Q: The target is a luciferase-like monooxygenase from Mycobacteriaceae, possibly one domain of it, and the binder is a nanobody. Both chains are numbered sequentially.
Target sequence: MTFLTVNASVAETTEEAQALLLPQLQMMGRLRTGQPLGALDLVEDAEATTMTPQAQAVVASGLRRAVVGSPTEAAEQVRALAEEFDVDEVMINPVGSARRGAEPATATARDTTLELLAKELF
Starting nanobody: QVQLQESGGGLVQAGGSLRLSCAASGSGVKFRVAGWYRQAPGKQREFVAISKLSVTLLAGSVKGRFTISRDNAKNTVYLQMNSLEPEDTAVYYCNVDLRRDDYWGQGTQVTVSA

This is the structural model for those sequences.
């Protein structure tokens, strides 16, 4: 049995899925360029952040590699990845962050990603 | 082996438009992710637009002015650039991601005069 692991951000719209993904991409940018790591940013804070060109290149690479979009778009991407890599399974790592004021008792973006993808794939 | 060929660059006046094309050769190559990047003199390469199947993502600086599209039958990616500004002057590179390997074109020059 073979599998591929992918980071994913799924939301009702492509724009929201992309926004929710940005904080994780910036955290990877900091990691890959030797900058201090902190807690995962909120979407609003990530949108206000200016990154170095080197870190921005890492962000762009991560954006190319992640599954990002609405449920239908994300499911298309997952199926295309399984075909491209000829794997039996694709393991989903939900990495979406939160907006300011979201319910603190849940990782709603990550839970939504898993729930919506499961409905589209099964 | 994948080879990418950009075309459509040139000199244009501010406010004008250009359409860039990037043809992937290698017969039967299908790519899930393609994009456009640019590098101005003395600066580092920066993201402009990414197409992921039915999803498109744009850099904030070009949102509303540039559109990325693709023709999968021709393995070609397009960048429609409208309302061009002198700050858009750069070498534009296309990129495809195949099996998590990046392939880059040689670039096409876009020059926007005031």
């Amino acid at each position: 049995m073979t599998f591929l692991t992918v980071n994913a951000s799924v939301a009702e719209t492509t724009e929201e899925a992309q926004a929710l993904l940005l904080p994780q991409l910036q955290m990877m940018g900091r990691l890959r360029t030797g900058q201090p790591l902190g807690a995962l940013d909120l979407v609003e804070d990530a949108e206000a952040t200016t990154m170095t060109p080197q870190a921005q290149a890492v962000v762009a690479s991560g954006l190319r590699r992640a599954v990002v979009g609405s449920p239908t778009e994300a499911a298309e991407q997952v199926r295309a990845l399984a075909e491209e890599f000829d794997v039996d399974e694709v393991m989903i790592n939900p990495v979406g962050s939160a907006r300011r004021g979201a319910e603190p008792a849940t990782a709603t973006a990550r839970d939504t990603t898993l729930e919506l993808l499961a409905k589209e794939l099964f | 082996q994948v080879q990418l060929q950009e075309s459509g660059g040139g000199l244009v006046q501010a406010g004008g438009s250009l359409r860039l094309s990037c043809a992937a050769s290698g017969s039967g190559v299908k790519f899930r992710v393609a994009g456009w990047y640019r590098q101005a003199p003395g600066k580092q390469r920066e993201f402009v637009a990414i197409s992921k199947l039915s999803v498109t993502l744009l850099a904030g600086s070009v949102k509303g002015r540039f559109t990325i599209s693709r023709d999968n039958a021709k393995n070609t990616v397009y960048l429609q650039m409208n309302s061009l500004e002198p700050e858009d002057t750069a070498v534009y590179y296309c990129n495809v991601d195949l099996r998590r390997d990046d392939y880059w074109g040689q670039g096409t020059q876009v020059t926007v005069s005031a």
All structures and effects here are computed from modelled interfaces, and none has been measured in an experiment.

Q: The first candidate changes Lys52 to Phe and Arg100 to Ile. Lys52, in CDR2, hydrogen-bonds to the target backbone at Leu63, Arg64 and Ala66 and touches Val68. Arg100, in CDR3, touches Leu4, Arg65 and Phe85 and hydrogen-bonds with the backbone at Thr5 and Arg65. Tighter or looser binding?

A: Much looser, by prediction. The model finds no reliable placement for this candidate, so no new contacts can be read. Phe cannot replace the hydrogen bonds of the Lys side chain, which may contribute, but the pair leaves the blame unassigned. The starting nanobody remains the best design so far.

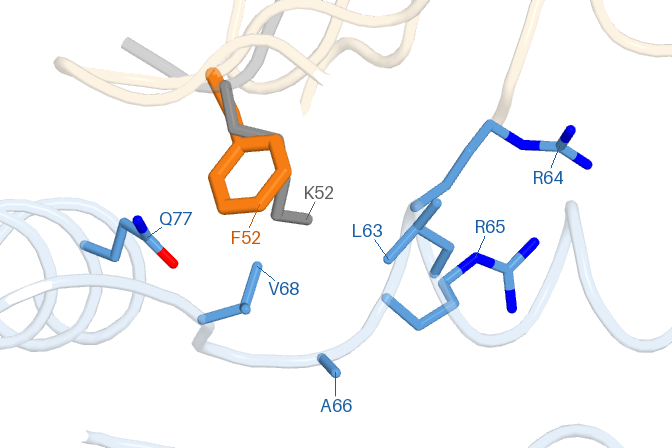
Lys52 to Phe, old side chain gray, new one orange and target residues blue, including Leu63, Arg64 and Ala66, with the variant laid onto the earlier pose. Throughout, dashed lines are the polar contacts of just the one model drawn; a bond that most other predictions lack is treated as absent in the text.

Q: Next, Arg100 to Gln alone, at the same CDR3 position beside Leu4, Arg65 and Phe85. What is the binding consequence?

A: Essentially unaltered predicted binding. Gln100 still touches Arg65 and Phe85 and keeps its backbone hydrogen bond to Arg65, while the contacts with Leu4 and Thr5 go. Those retained contacts probably explain why losing the charge costs so little. The starting nanobody stays in place.

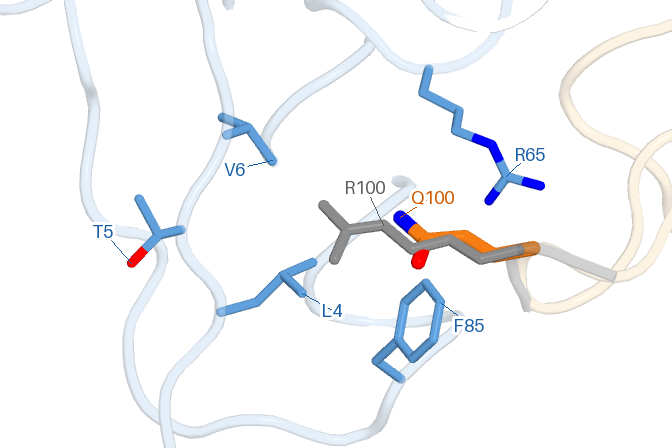
Arg100 to Gln, with target residues including Arg65 and Phe85.

Q: A candidate pairs Lys52 to Phe with Leu57 to Phe. Lys52 holds the backbone at Leu63, Arg64 and Ala66; Leu57, also in CDR2, touches Gln18 and Leu63. Is it a better binder than the best design so far?

A: No, it is predicted to be a far poorer one. Again there is no trustworthy pose. The loss of Lys52's hydrogen bonds is a plausible cause, but the effect of the bulkier residue 57 cannot be separated from it. Neither replacement is kept.

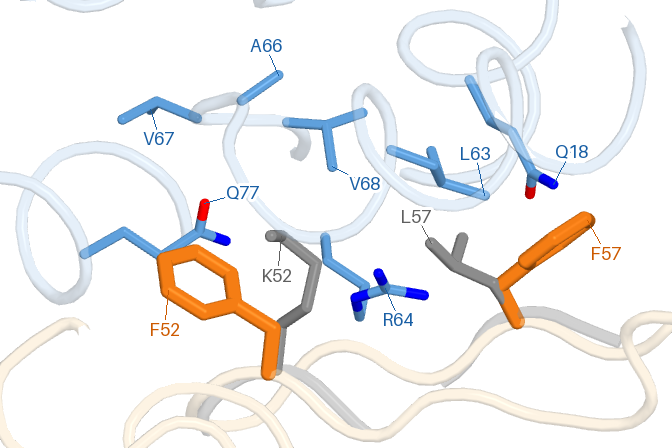
Lys52 to Phe and Leu57 to Phe, laid onto the earlier pose, with target residues including Gln18, Leu63 and Arg64.

Q: Verdict on Ser54 to Trp? Ser54 is a small CDR2 residue that hydrogen-bonds to Glu76.

A: Strongly detrimental, by prediction. The complex has no dependable placement once Trp is there. Trp is far larger than Ser, so crowding is a likely reason. Ser54 stays.

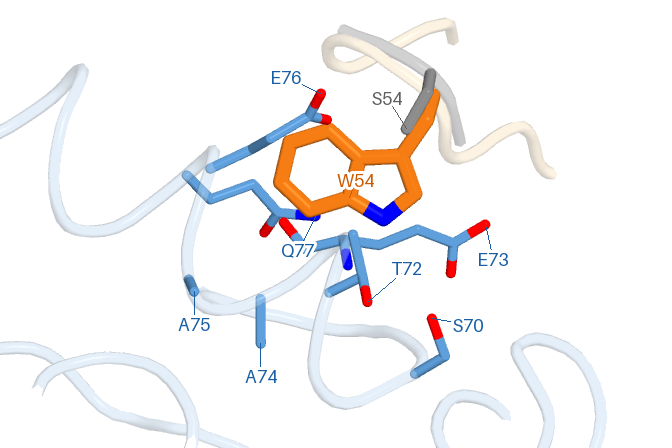
Ser54 to Trp, laid onto the earlier pose, with target residues including Glu73, Glu76 and Gln77.

Q: Arg99, in CDR3, lies against Glu84 and Phe85 and hydrogen-bonds with Glu84 through both its backbone and its side chain. Does Arg99 to Lys bind less well than the best design so far?

A: No, about equally well, by prediction. Lys99 still touches Glu84 and Phe85 and keeps the backbone hydrogen bond. Elsewhere, Asp97 gains a salt bridge with the target's Arg64, while Arg100 loses contacts with Leu4, Thr5 and Arg65. Both residues are positively charged, which probably helps Lys stand in beside Glu84. The starting nanobody remains the reference.

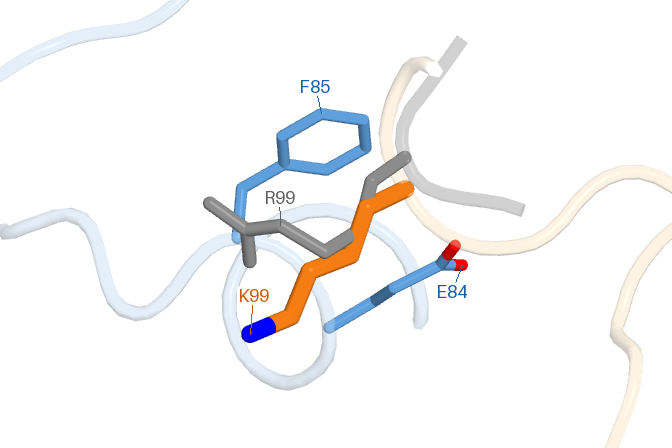
Arg99 to Lys beside target residues Glu84 and Phe85.

Q: Another double replacement: Lys52 to Met and Leu57 to Lys. The old pair supplies hydrogen bonds to the backbone at Leu63, Arg64 and Ala66, plus greasy contact with Leu63. Tighter or looser?

A: Much looser, as predicted, and without a reliable pose. Met is long like Lys but lacks its charged, hydrogen-bonding end, a likely handicap at 52. The charge introduced at 57 may also hurt; this candidate cannot tell them apart. Nothing is carried forward.

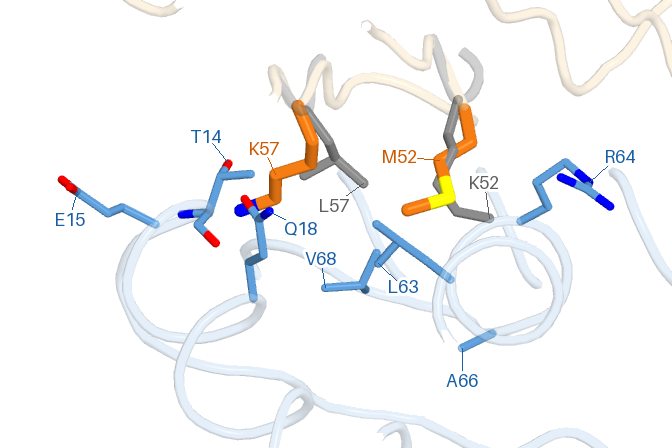
Lys52 to Met and Leu57 to Lys, laid onto the earlier pose, with target residues including Gln18, Leu63 and Arg64.

Q: Now Arg100 to Ile with Asp102 to Glu, both in CDR3. Arg100 touches Leu4, Arg65 and Phe85; Asp102 forms a salt bridge with the target's Arg64. What is the consequence?

A: Enhanced predicted binding. The pose shifts: Ile100 now touches Glu84 and Phe85, and Glu102 keeps the salt bridge with Arg64 while also lying against it. Phe47 gains contact with Gln56 and Ala57. The greasy Ile probably suits Phe85, but the credit belongs to the pair. Both replacements are carried forward, so the best design so far has Ile100 and Glu102.

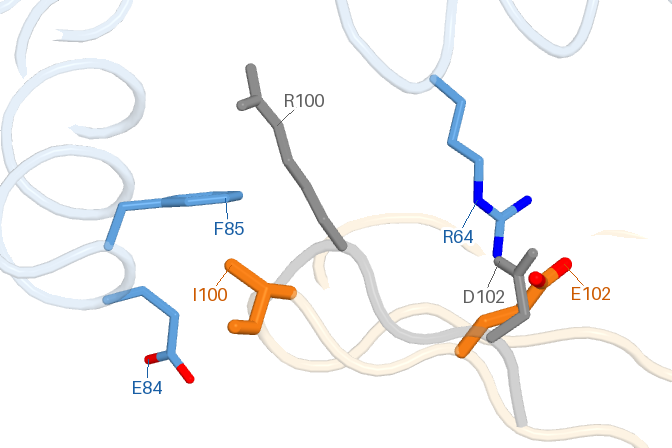
Arg100 to Ile and Asp102 to Glu, with the old binder laid onto the new pose and target residues Arg64, Glu84 and Phe85.

Q: From there, Val55 to Ala and Ile100 to Val. Val55, in CDR2, touches Gln18 and Leu63; Ile100 touches Glu84 and Phe85. Is this the better binder?

A: No, the two are predicted to be on par. Ala55 keeps Gln18 but loses Leu63, and Val100 keeps Phe85 but loses Glu84. Both new side chains are smaller yet still nonpolar, which may be why the trimming is tolerated. Val55 and Ile100 are retained.

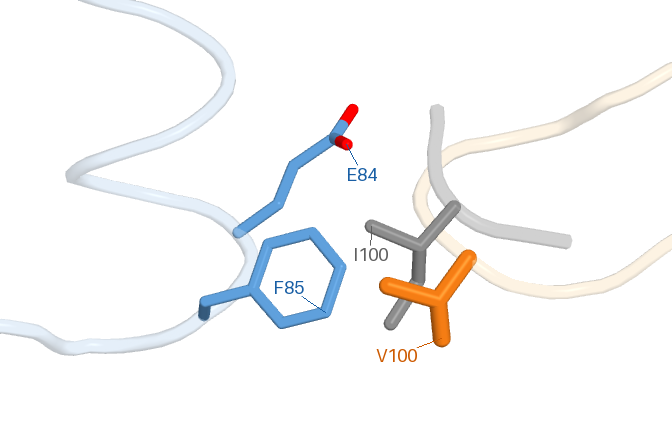
Ile100 to Val, with target residues Glu84 and Phe85.

Q: Verdict on Thr56 to Ile? Thr56, in CDR2, hydrogen-bonds to Gln18 through its backbone.

A: Beneficial, by prediction. The backbone hydrogen bond survives, and no new contact by the Ile side chain is seen. Neighbouring Ser54 gains hydrogen bonds to Thr14 and Glu73, while Phe47 loses Ala57 and Lys52 loses Val68. The gain may come through Ser54 rather than from Ile56 directly. Ile56 joins the best design so far.

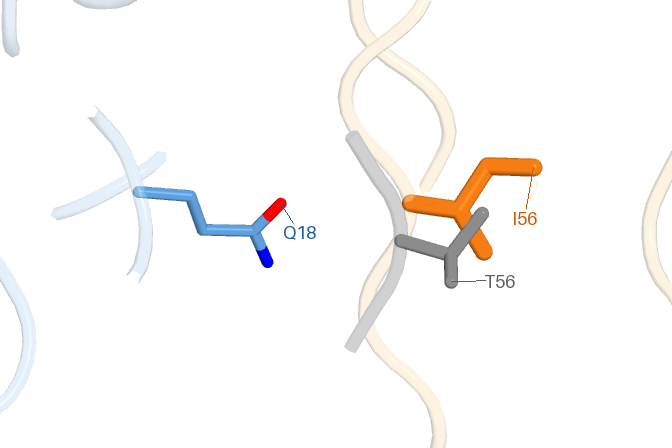
Thr56 to Ile beside target residue Gln18.

Q: Val55 to Thr comes with Ile56 to Ser. Val55 now touches Thr14, Gln18, Leu63 and Val68; Ile56 holds Gln18 through its backbone. Does the pair bind less well?

A: Yes, less well, by prediction. Thr55 hydrogen-bonds to Gln18 but loses its other neighbours. Ser56 keeps the backbone bond, yet Ser54 loses its links to Thr14 and Glu73. Two more polar side chains probably suit this partly greasy patch less, though their shares are unknown. Val55 and Ile56 stay.

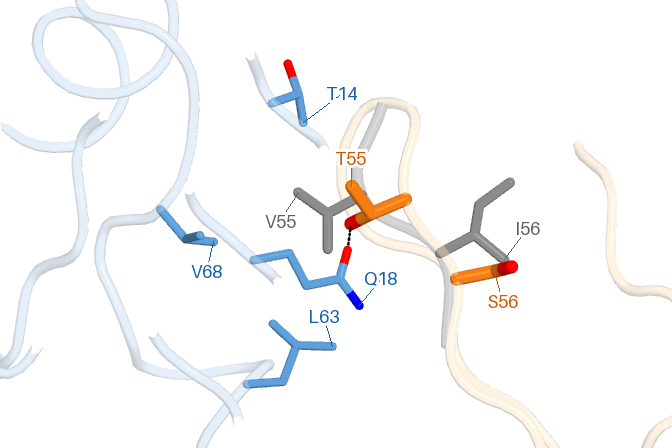
Val55 to Thr and Ile56 to Ser, with target residues Thr14, Gln18, Leu63 and Val68.

Q: Arg32 to Lys, in CDR1, is combined with Arg99 to Gly. Arg32 forms a salt bridge with Glu84, which Arg99 also touches. Tighter or looser?

A: Looser, by prediction. Lys32 has only marginal contact with Ala80, and Gly99 only marginal contact with Glu84. Losing the salt bridge and a long side chain beside the same acidic residue is a reasonable explanation for the pair. Both arginines remain.

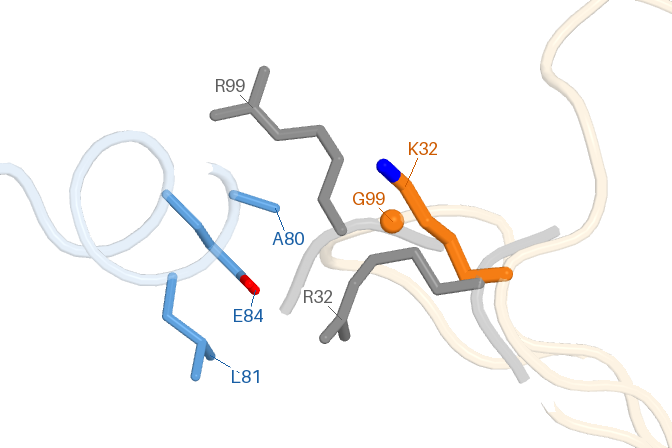
Arg32 to Lys and Arg99 to Gly, with target residues Ala80, Leu81 and Glu84.

Q: What follows from Ile50 to Asn with Asp97 to Glu? Ile50, in CDR2, lies against the target's Arg64; Asp97, in CDR3, forms a salt bridge with it.

A: Severely reduced predicted binding, with no reliable pose. Glu preserves the negative charge, so the polar Asn in place of greasy Ile is the likelier problem, but the pair does not prove it. Ile50 and Asp97 are kept.

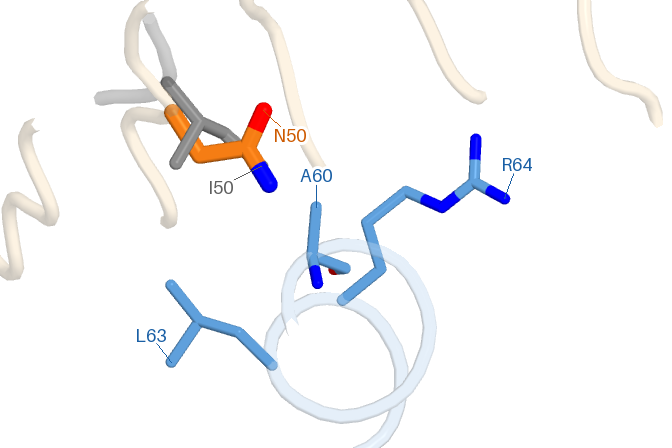
Ile50 to Asn, with target residues Ala60, Leu63 and Arg64.

Q: Asn95 to Tyr and Ile100 to Lys are both in CDR3. Asn95 hydrogen-bonds to Arg64, and Ile100 touches Glu84 and Phe85. Is this a better binder than the best design so far?

A: No, a far poorer one, by prediction. Tyr95 touches Arg64 without the hydrogen bond, and Lys100 touches only Phe85. Asp97 also loses its salt bridge with Arg64. The bulky Tyr may disturb that cluster, but the two effects are not separated. Asn95 and Ile100 stay.

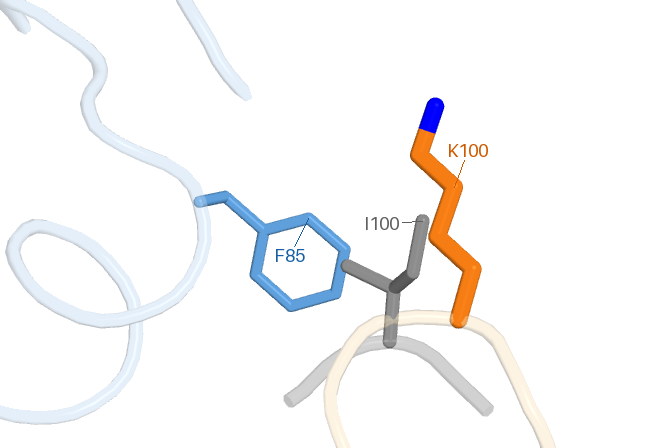
Ile100 to Lys beside target residue Phe85, with the old binder laid onto the new pose.

Q: Verdict on Lys52 to Arg alone? Lys52 still hydrogen-bonds to the backbone at Leu63, Arg64 and Ala66, and now touches Gln77.

A: Strongly detrimental, by prediction, and again no dependable pose emerges. Arg keeps the positive charge, so charge alone seems insufficient; its larger end group may fit poorly. Lys52 stays.

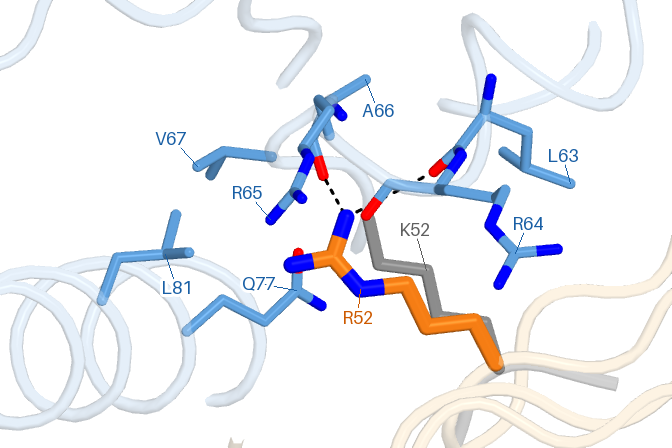
Lys52 to Arg, with target residues including Leu63, Arg64 and Ala66.

Q: Val55 to Ile is tried with Ile100 to Met. Val55 touches Thr14, Gln18, Leu63 and Val68; Ile100 touches Glu84 and Phe85. Does this bind less well?

A: Yes, less well, by prediction. Ile55 keeps all four contacts, but Met100 loses Phe85, and Ser54 loses its hydrogen bonds to Thr14 and Glu73. Those losses may explain the drop, without showing which replacement causes it. The best design so far is unchanged.

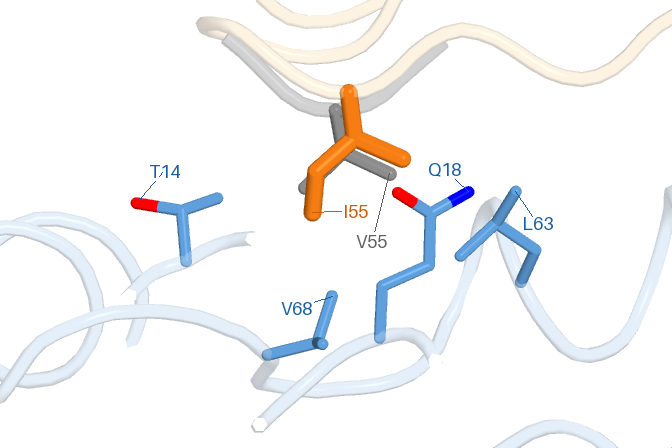
Val55 to Ile, with target residues Thr14, Gln18, Leu63 and Val68.

Q: Leu53 to Phe, in CDR2, accompanies Arg99 to Asn. Leu53 touches Glu73 and Gln77; Arg99 touches Glu84. Tighter or looser?

A: Neither, really, in the prediction. Phe53 touches Glu76 and Gln77, and Asn99 still reaches Glu84. Largely preserved contact probably accounts for the small effect. Leu53 and Arg99 are retained.

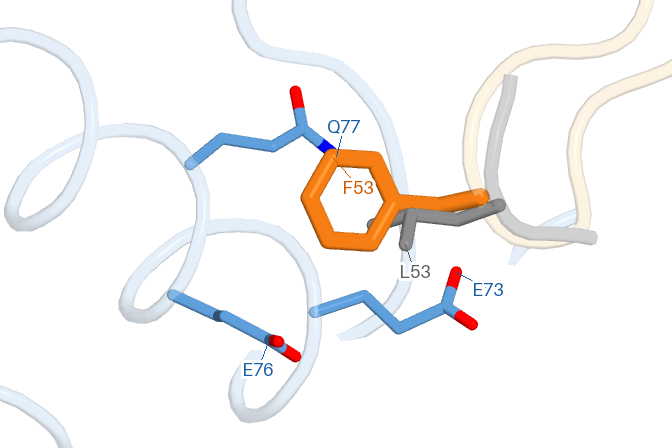
Leu53 to Phe, with target residues Glu73, Glu76 and Gln77.

Q: What does Asp97 to Asn do on its own? Asp97 touches Arg64 and forms a salt bridge with it.

A: It reduces predicted binding. Asn97 still touches Arg64 and hydrogen-bonds to it, but has no negative charge. Losing the charge pairing is the likely reason. Asp97 stays.

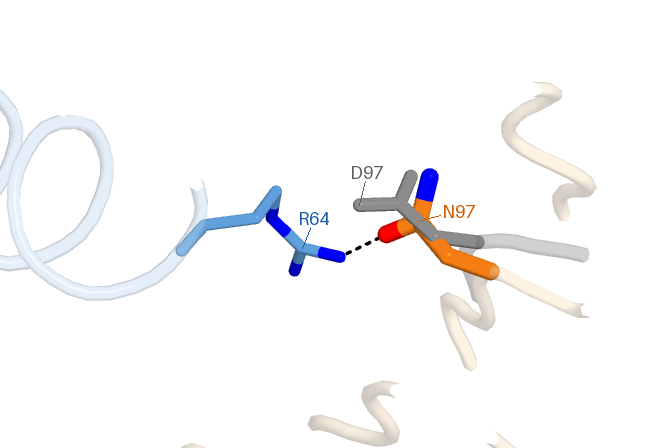
Asp97 to Asn beside target residue Arg64.

Q: Ile50 to Asp places an acid against Arg64, where the greasy Ile50 now sits. Is it a better binder than the best design so far?

A: No, a far poorer one, by prediction, with no trustworthy pose. An opposite charge near Arg64 does not rescue it; a charged group probably suits this partly greasy spot badly. Ile50 is kept.

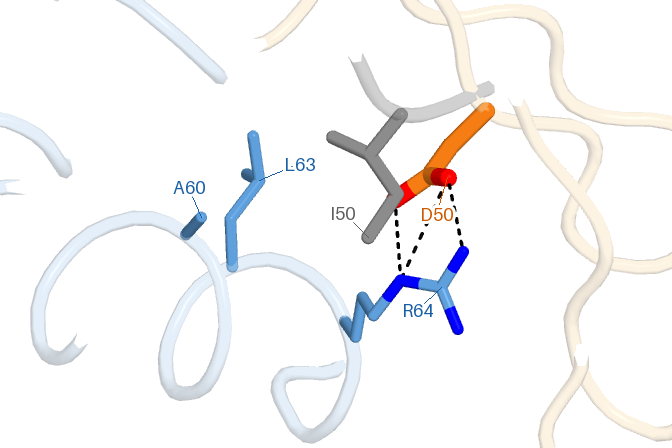
Ile50 to Asp, with target residues Ala60, Leu63 and Arg64.

Q: Verdict on Leu98 to Ile with Ile100 to Lys? Leu98, in CDR3, has no steady target contact; Ile100 touches Glu84 and Phe85.

A: Beneficial, by prediction. Ile98 still has no steady contact, Lys100 keeps Phe85, and Asp97 keeps its salt bridge while losing some other contact with Arg64. These contacts do not explain the gain, and the pair shares the credit. Both replacements are carried forward.

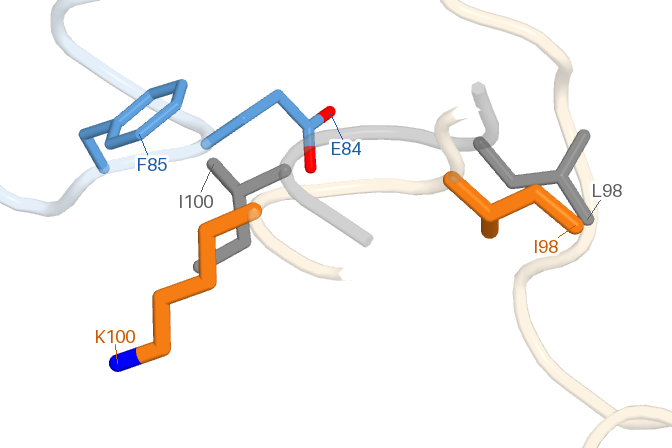
Leu98 to Ile and Ile100 to Lys, with target residues Glu84 and Phe85.

Q: Which design is the best overall, and how does it differ from the start?

A: This last candidate is, with a large predicted improvement over the starting nanobody, though its modelled interface is only moderately confident. It carries Ile56, Ile98, Lys100 and Glu102.
Final nanobody: QVQLQESGGGLVQAGGSLRLSCAASGSGVKFRVAGWYRQAPGKQREFVAISKLSVILLAGSVKGRFTISRDNAKNTVYLQMNSLEPEDTAVYYCNVDIRKDEYWGQGTQVTVSA

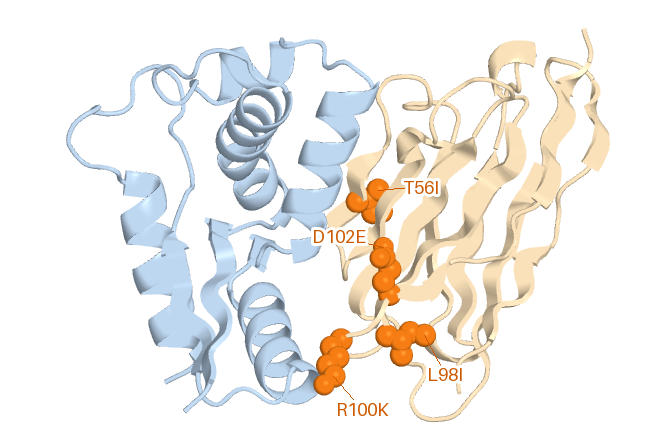
The whole final complex, target pale blue and binder pale orange, with the side chains that differ from the start as orange spheres.

Q: What does this target want from a binder?

A: The predictions favor a central cluster around the target's Arg64. Keep Lys52, whose side chain holds the backbone at Leu63, Arg64 and Ala66: even Arg fails there. Keep position 50 greasy, since Asp alone is very damaging. Give Arg64 acidic partners: Asp97 outperforms Asn, and Glu102 works within a successful pair. Asn95 also bonds to Arg64, and Tyr there appears only in a poor pair.

Along Thr14, Gln18, Leu63 and Glu73, favor a small Ser54, a modest nonpolar residue at 55 and Ile at 56. Trp54 is very damaging, and Ile56 helps on its own; the evidence at 55 comes only from pairs. Leu57 touches Ala60 and Leu63, but is never tested alone.

Near Glu84 and Phe85, there is more freedom. Position 99 accepts Lys alone, and Asn within a pair, while Gly appears in a weaker pair. Position 100 accepts Gln alone, and both Ile and Lys occur in improved pairs, so its best side chain depends on its companions. Above all, avoid bulk at 54, polar replacements at 50 and any tested substitute for Lys52.